Q: What is the target, and where is the site?

A: It is PaaI, a bacterial acyl-coenzyme A thioesterase. The binder, a nanobody, sits against a set of beta strands and an adjoining loop. Every complex here is modeled, and every binding outcome is a prediction rather than a measurement.

Q: I'll number each chain sequentially, without an antibody scheme.

The target: MDPNAAHQMFEADEASRALGIELVEAADGHAVARMKITSAMVNGHDIAHGGYLFLLADTTFACACNSHGPVTVAAGAEIDFVASARLGDELTATAAERTRYGRNGIYDVTVCRADGAVIAEFRGRSRVIGQKDKS

The starting nanobody: QVQLVESGGGLVQPGGSLRLSCVASGFTYGFTYQNWFRQAPGKEREFVAGVLVPVNILYYADSVKGRFTVSRDDAKNTVYLQMNSLKPEDTGVYYCKRQYVLIHEELWGQGTQVTVSS

What does I57R/Y59F do to this binder?

A: In CDR2, Ile57 rests on the target's Val24 and Arg34, while Tyr59 hydrogen-bonds to Thr92 and touches Ala114. The variant is much less likely to bind, by the model, and has no reliable pose. Arginine may repel Arg34, and phenylalanine lacks the bonding hydroxyl, so either could be responsible.

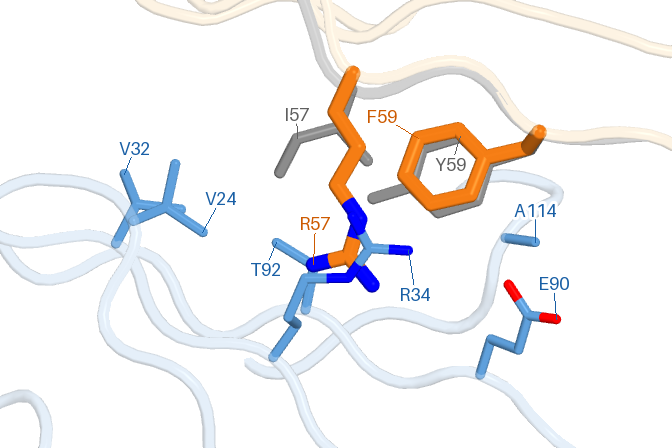
I57R/Y59F is overlaid on the earlier pose near Val24, Arg34, Thr92 and Ala114, with old side chains gray, new ones orange and target residues blue. Dashes in these pictures mark polar contacts in a single prediction; the text goes by what most predictions agree on, which may be fewer bonds.

Q: And N35V/Y59R?

A: Asn35 in CDR1 hydrogen-bonds to the backbone of the target's Asp115, and Tyr59 meets Thr92 and Ala114. Predicted binding becomes far less likely, with no dependable placement. Valine cannot make that bond and arginine removes the ring, but their effects are not separated.

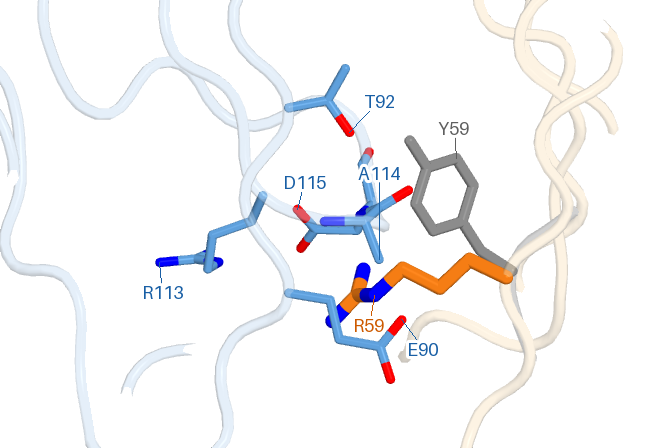
Y59R is superimposed on the earlier pose beside Thr92 and Ala114.

Q: What about V101I?

A: Val101 in CDR3 lies against the target's Thr110. The modeled chance of binding hardly moves, so the starting design remains the current lead. Isoleucine keeps that contact, apparently gaining nothing from its extra carbon.

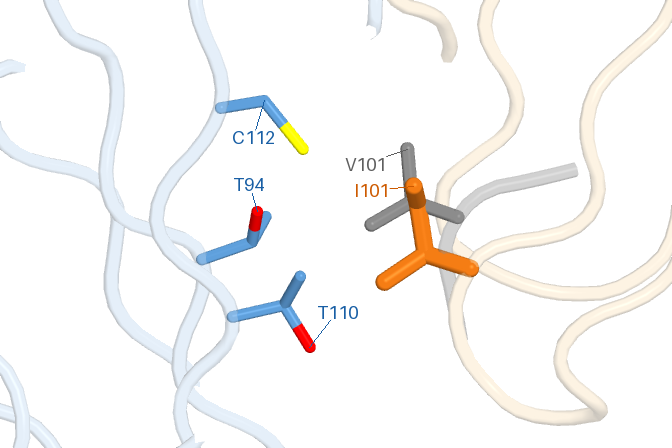
V101I is shown with Thr94, Thr110 and Cys112.

Q: How does I57Y/Q99L fare?

A: Ile57 covers the target's Val24 and Arg34, and Gln99 in CDR3 touches Gly116 and hydrogen-bonds to its backbone. The model makes this variant far less likely to bind and cannot place it with confidence. Tyrosine may be too bulky, and leucine cannot form glutamine's bond.

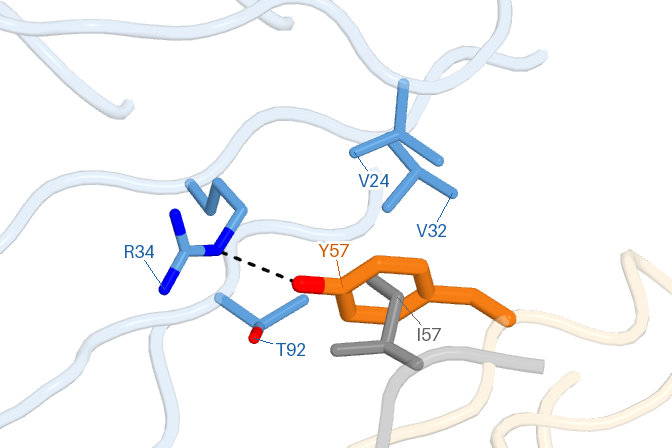
I57Y appears with Val24, Val32 and Arg34.

Q: What happens with L102E?

A: Leu102 in CDR3 leans on the target's Ala96. The variant is more likely to bind, by the model, and becomes the current lead. Glutamate still touches Ala96, so the contacts don't explain the gain. A polar side chain may simply suit this spot.

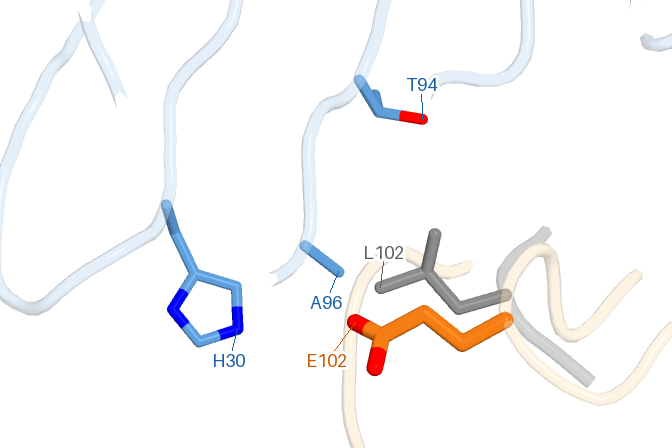
L102E is drawn with His30, Thr94 and Ala96.

Q: What does F31S/Y33D do to that lead?

A: Both rings are in CDR1: Phe31 lies across the target's His30, Val32 and Thr94, and Tyr33 against Cys112 and Gly116. Binding is predicted to be much less likely, and the pose is uncertain. Small polar side chains probably leave too much of this surface uncovered.

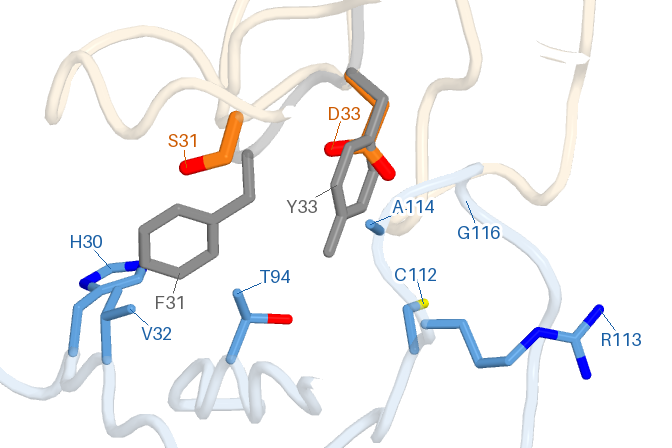
F31S/Y33D is overlaid on the earlier pose near His30, Val32, Thr94, Cys112 and Gly116.

Q: And I57Y alone?

A: Ile57 contacts the target's Val24 and Arg34. By the model, the variant is far less likely to bind. Tyrosine keeps both partners and adds a hydrogen bond to Arg34, but the binder loses Phe47's contact with Ala114, Tyr59's bond to Thr92 and Glu102's contact with Ala96. Fitting the larger ring seems to shift the whole nanobody.

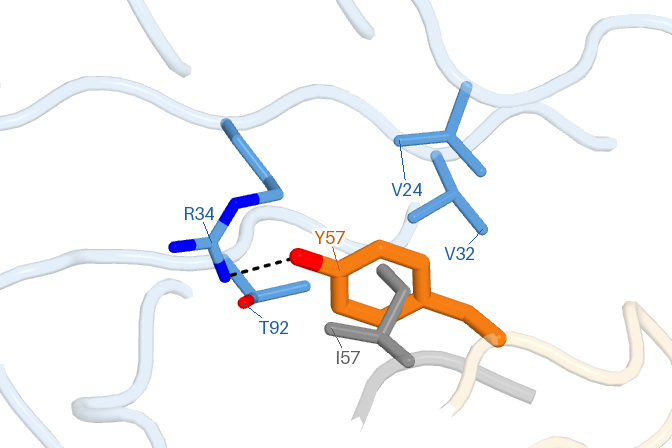
I57Y is shown beside Val24, Arg34 and Thr92.

Q: What about F31T?

A: Phe31 spans the target's His30, Val32 and Thr94. The predicted likelihood of binding falls. Threonine hydrogen-bonds to His30 and touches Thr94 but loses Val32. Elsewhere, the binder's Leu52 reaches Thr92 and its Val55 reaches Val24, evidently too little to make up for the ring.

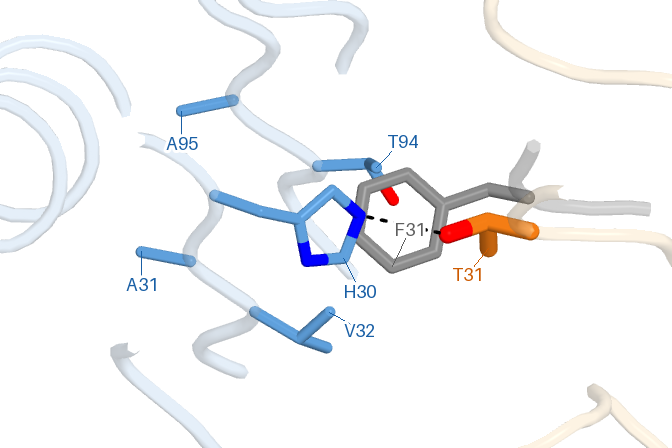
F31T appears with His30, Val32 and Thr94.

Q: How does F31Y/H104K fare?

A: Phe31 has those same partners, while His104 in CDR3 only grazes the target's Thr110 and Glu121 in the current lead. The model rates this variant more likely to bind, making it the current lead. Tyr31 keeps the ring's contacts and adds a hydrogen bond to Glu25. Lys104 hydrogen-bonds to Thr110 and forms a salt bridge with Glu121. Both plausibly help by pairing a donor with a target carboxylate, though neither is isolated.

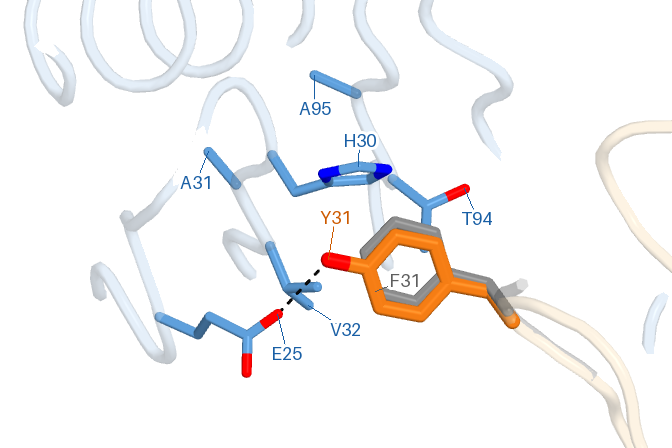
F31Y is drawn with Glu25, His30, Val32 and Thr94.

Q: What comes of I57V/E102Q?

A: Ile57 sits on the target's Val24 and Arg34, and Glu102 on Ala96. The variant is about as likely to bind, by the model, and the current lead stays. All these contacts persist. Unless the effects cancel, position 57 tolerates a smaller branched side chain and position 102 needs no charge.

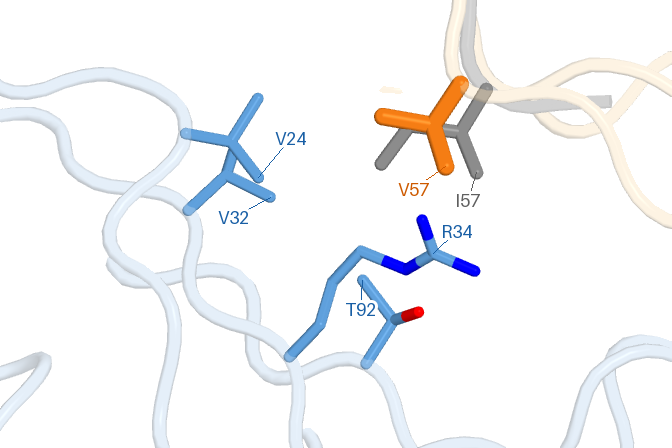
I57V is shown with Val24 and Arg34.

Q: And Y59R by itself?

A: Tyr59 bonds to the target's Thr92 and rests on Ala114. The modeled chance of binding drops sharply, and no convincing pose emerges. This replacement is therefore damaging on its own, probably because a flexible, charged chain cannot reproduce the fit of a flat ring tipped with a hydroxyl.

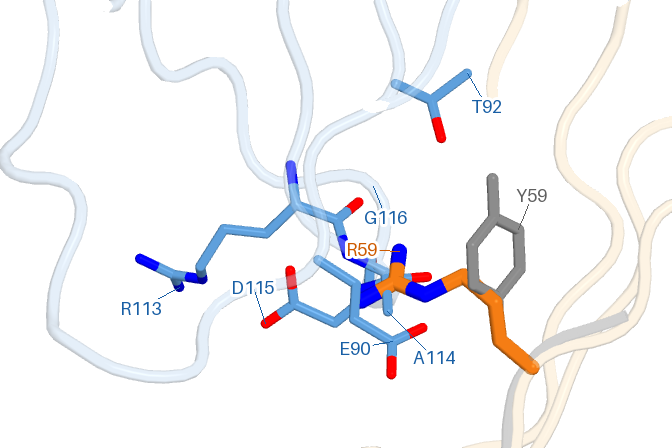
Y59R is superimposed on the earlier pose near Glu90, Thr92 and Ala114.

Q: What about Y33D/Y59R?

A: Tyr33 covers the target's Cys112 and Gly116, and Tyr59 engages Thr92 and Ala114. This variant is predicted to be much less likely to bind, again without a settled pose. Y59R alone does as much, so little can be concluded about aspartate.

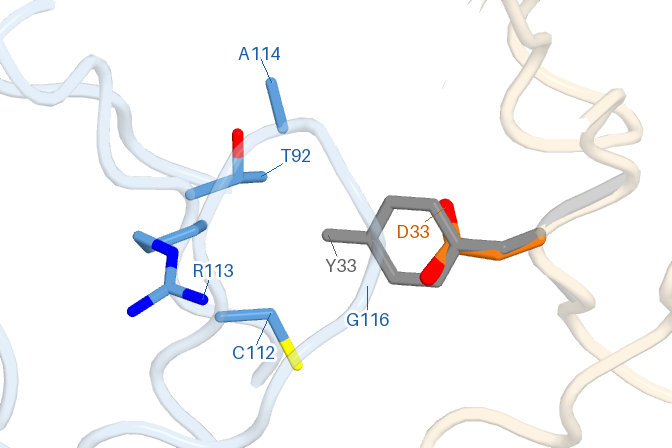
Y33D is overlaid on the earlier pose beside Cys112 and Gly116.

Q: What does Y31F/I57V do?

A: Tyr31 bonds to the target's Glu25 and lies over His30, Val32 and Thr94, while Ile57 touches Val24 and Arg34. Binding becomes less likely in the model. Phenylalanine keeps the packing but loses the Glu25 bond, and valine retains only Arg34. Since I57V was tolerated alongside E102Q, the missing hydroxyl is the likelier cause, though losing Val24 may contribute.

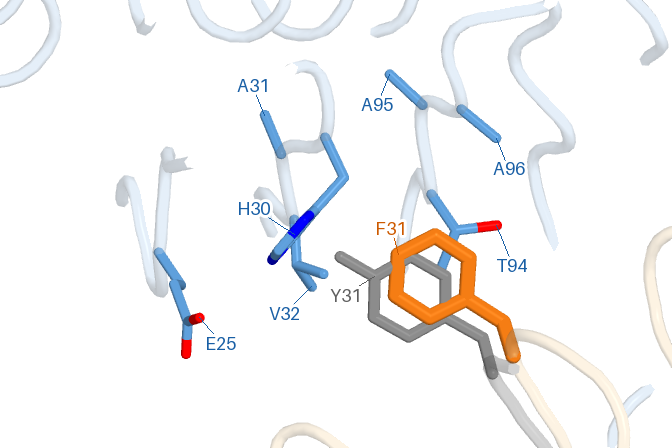
Y31F appears with Glu25, His30, Val32 and Thr94.

Q: How about Y33H/N35A?

A: Tyr33 meets the target's Cys112 and Gly116, and Asn35 bonds to the Asp115 backbone. The variant is less likely to bind, by the model. Histidine keeps tyrosine's partners, but alanine scarcely reaches Asp115, and the binder's Gln99 loses its bond to Gly116. Its Lys97 now bonds to the Asp115 backbone, while its Leu52 and Tyr59 gain contacts with Thr92 and Glu90, respectively. The rearranged grip on the loop appears to be a poorer one.

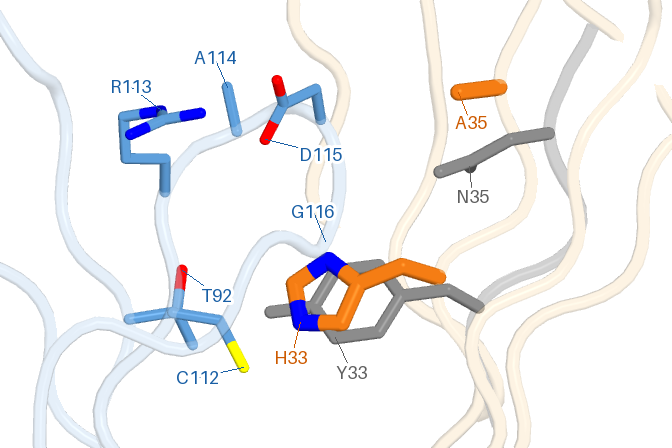
Y33H/N35A is drawn with Cys112, Asp115 and Gly116.

Q: And Q34M/P54R?

A: Neither Gln34 in CDR1 nor Pro54 in CDR2 touches the target consistently. The model finds the variant less likely to bind. Met34 makes no lasting contact either, while Arg54 reaches the target's His30 and forms a salt bridge with Glu25. Those gains don't explain the decline; losing proline's rigidity or changing the packing around position 34 might.

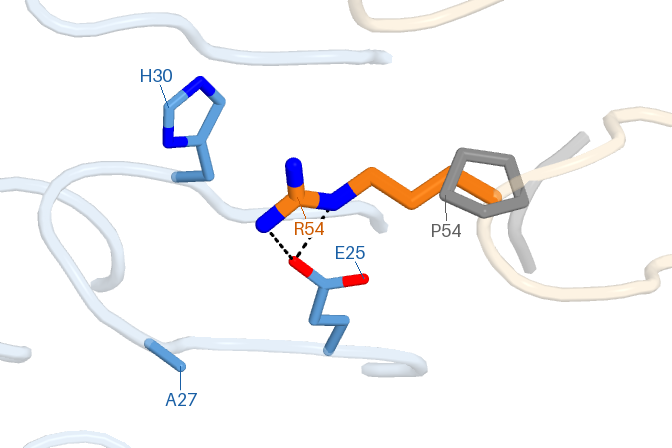
P54R is shown with Glu25, Ala27 and His30.

Q: What happens with Y31L/L52I?

A: Tyr31 engages the target's Glu25, His30, Val32 and Thr94, while Leu52 in CDR2 just brushes Thr92 and Thr94. Predicted binding is far less likely. Leu31 keeps only Val32 and Thr94, and Ile52 settles against Thr92. The binder's Tyr33 gains Ala114 and its Tyr59 gains Glu90, but Ile57 loses Arg34. A need for a ring at 31 would fit, although L52I may share the blame.

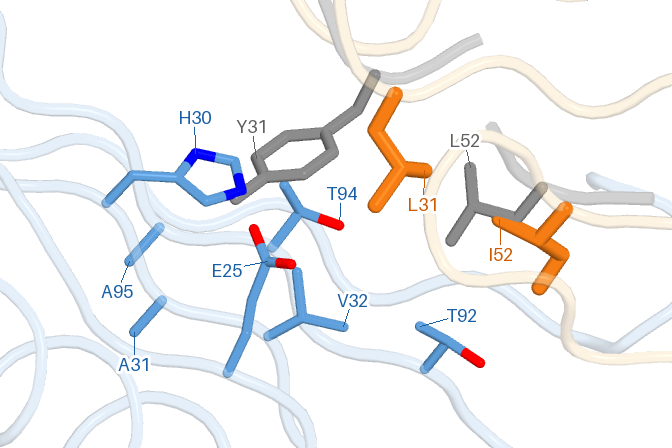
Y31L/L52I appears with Glu25, His30, Val32, Thr92 and Thr94.

Q: What about T32I/I103L?

A: The binder's Thr32 in CDR1 and Ile103 in CDR3 have no stable contact with the target. By the model, the variant is more likely to bind, and it becomes the current lead. The new residues make no steady contact either, so any benefit is presumably indirect, perhaps through loop shape.

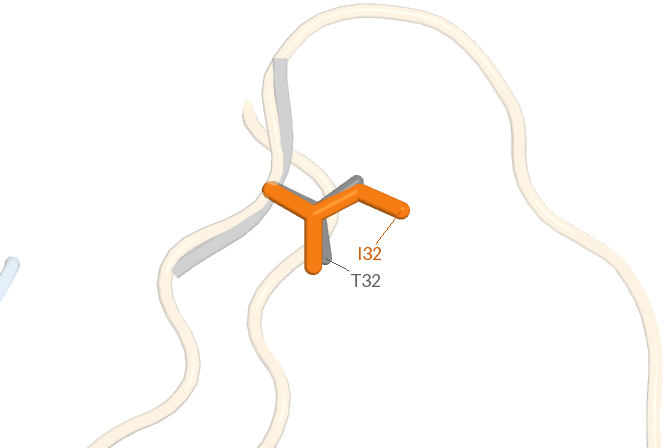
T32I is shown with no target residue close enough to draw.

Q: Which design is best overall?

A: That one, which carries F31Y/T32I/L102E/I103L/H104K. It has a confidently modeled interface and is predicted to be far more likely to bind than the start.

Its sequence: QVQLVESGGGLVQPGGSLRLSCVASGFTYGYIYQNWFRQAPGKEREFVAGVLVPVNILYYADSVKGRFTVSRDDAKNTVYLQMNSLKPEDTGVYYCKRQYVELKEELWGQGTQVTVSS

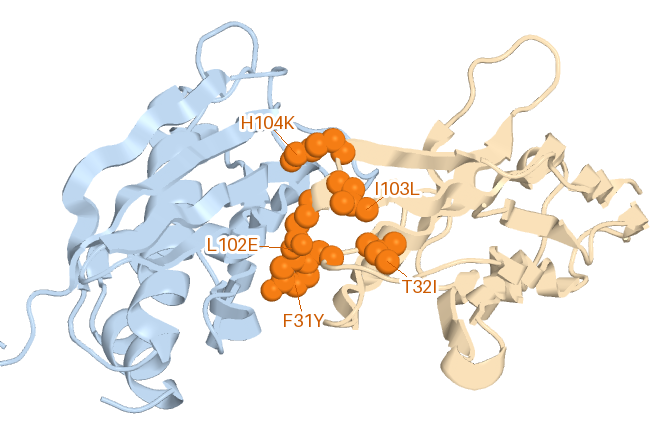
The final complex has the target in pale blue, the binder in pale orange and side chains that differ from the start as orange spheres.

Q: So what does this target want from a binder?

A: The predictions favor an aromatic ring at binder position 31 over the target's His30, Val32 and Thr94, preferably tyrosine to reach Glu25. They favor a compact, branched side chain at 57 against Val24 and Arg34, and tyrosine at 59 for Thr92 and Ala114.

The target's loop from Ala114 to Gly116 is held by the binder's Tyr33 and framework residues Phe37 and Phe47, with Asn35 and Gln99 bonding to its backbone. These look worth keeping, although none was replaced alone. In CDR3, the model accepts valine or isoleucine at 101 and prefers a polar residue at 102, and its best design has lysine at 104 facing the target's Glu121.

The predictions argue against shrinking the ring at 31, adding bulk at 57 or putting arginine at 59. An added hydrogen bond or salt bridge is no assurance of better predicted binding, especially when established contacts are lost in exchange.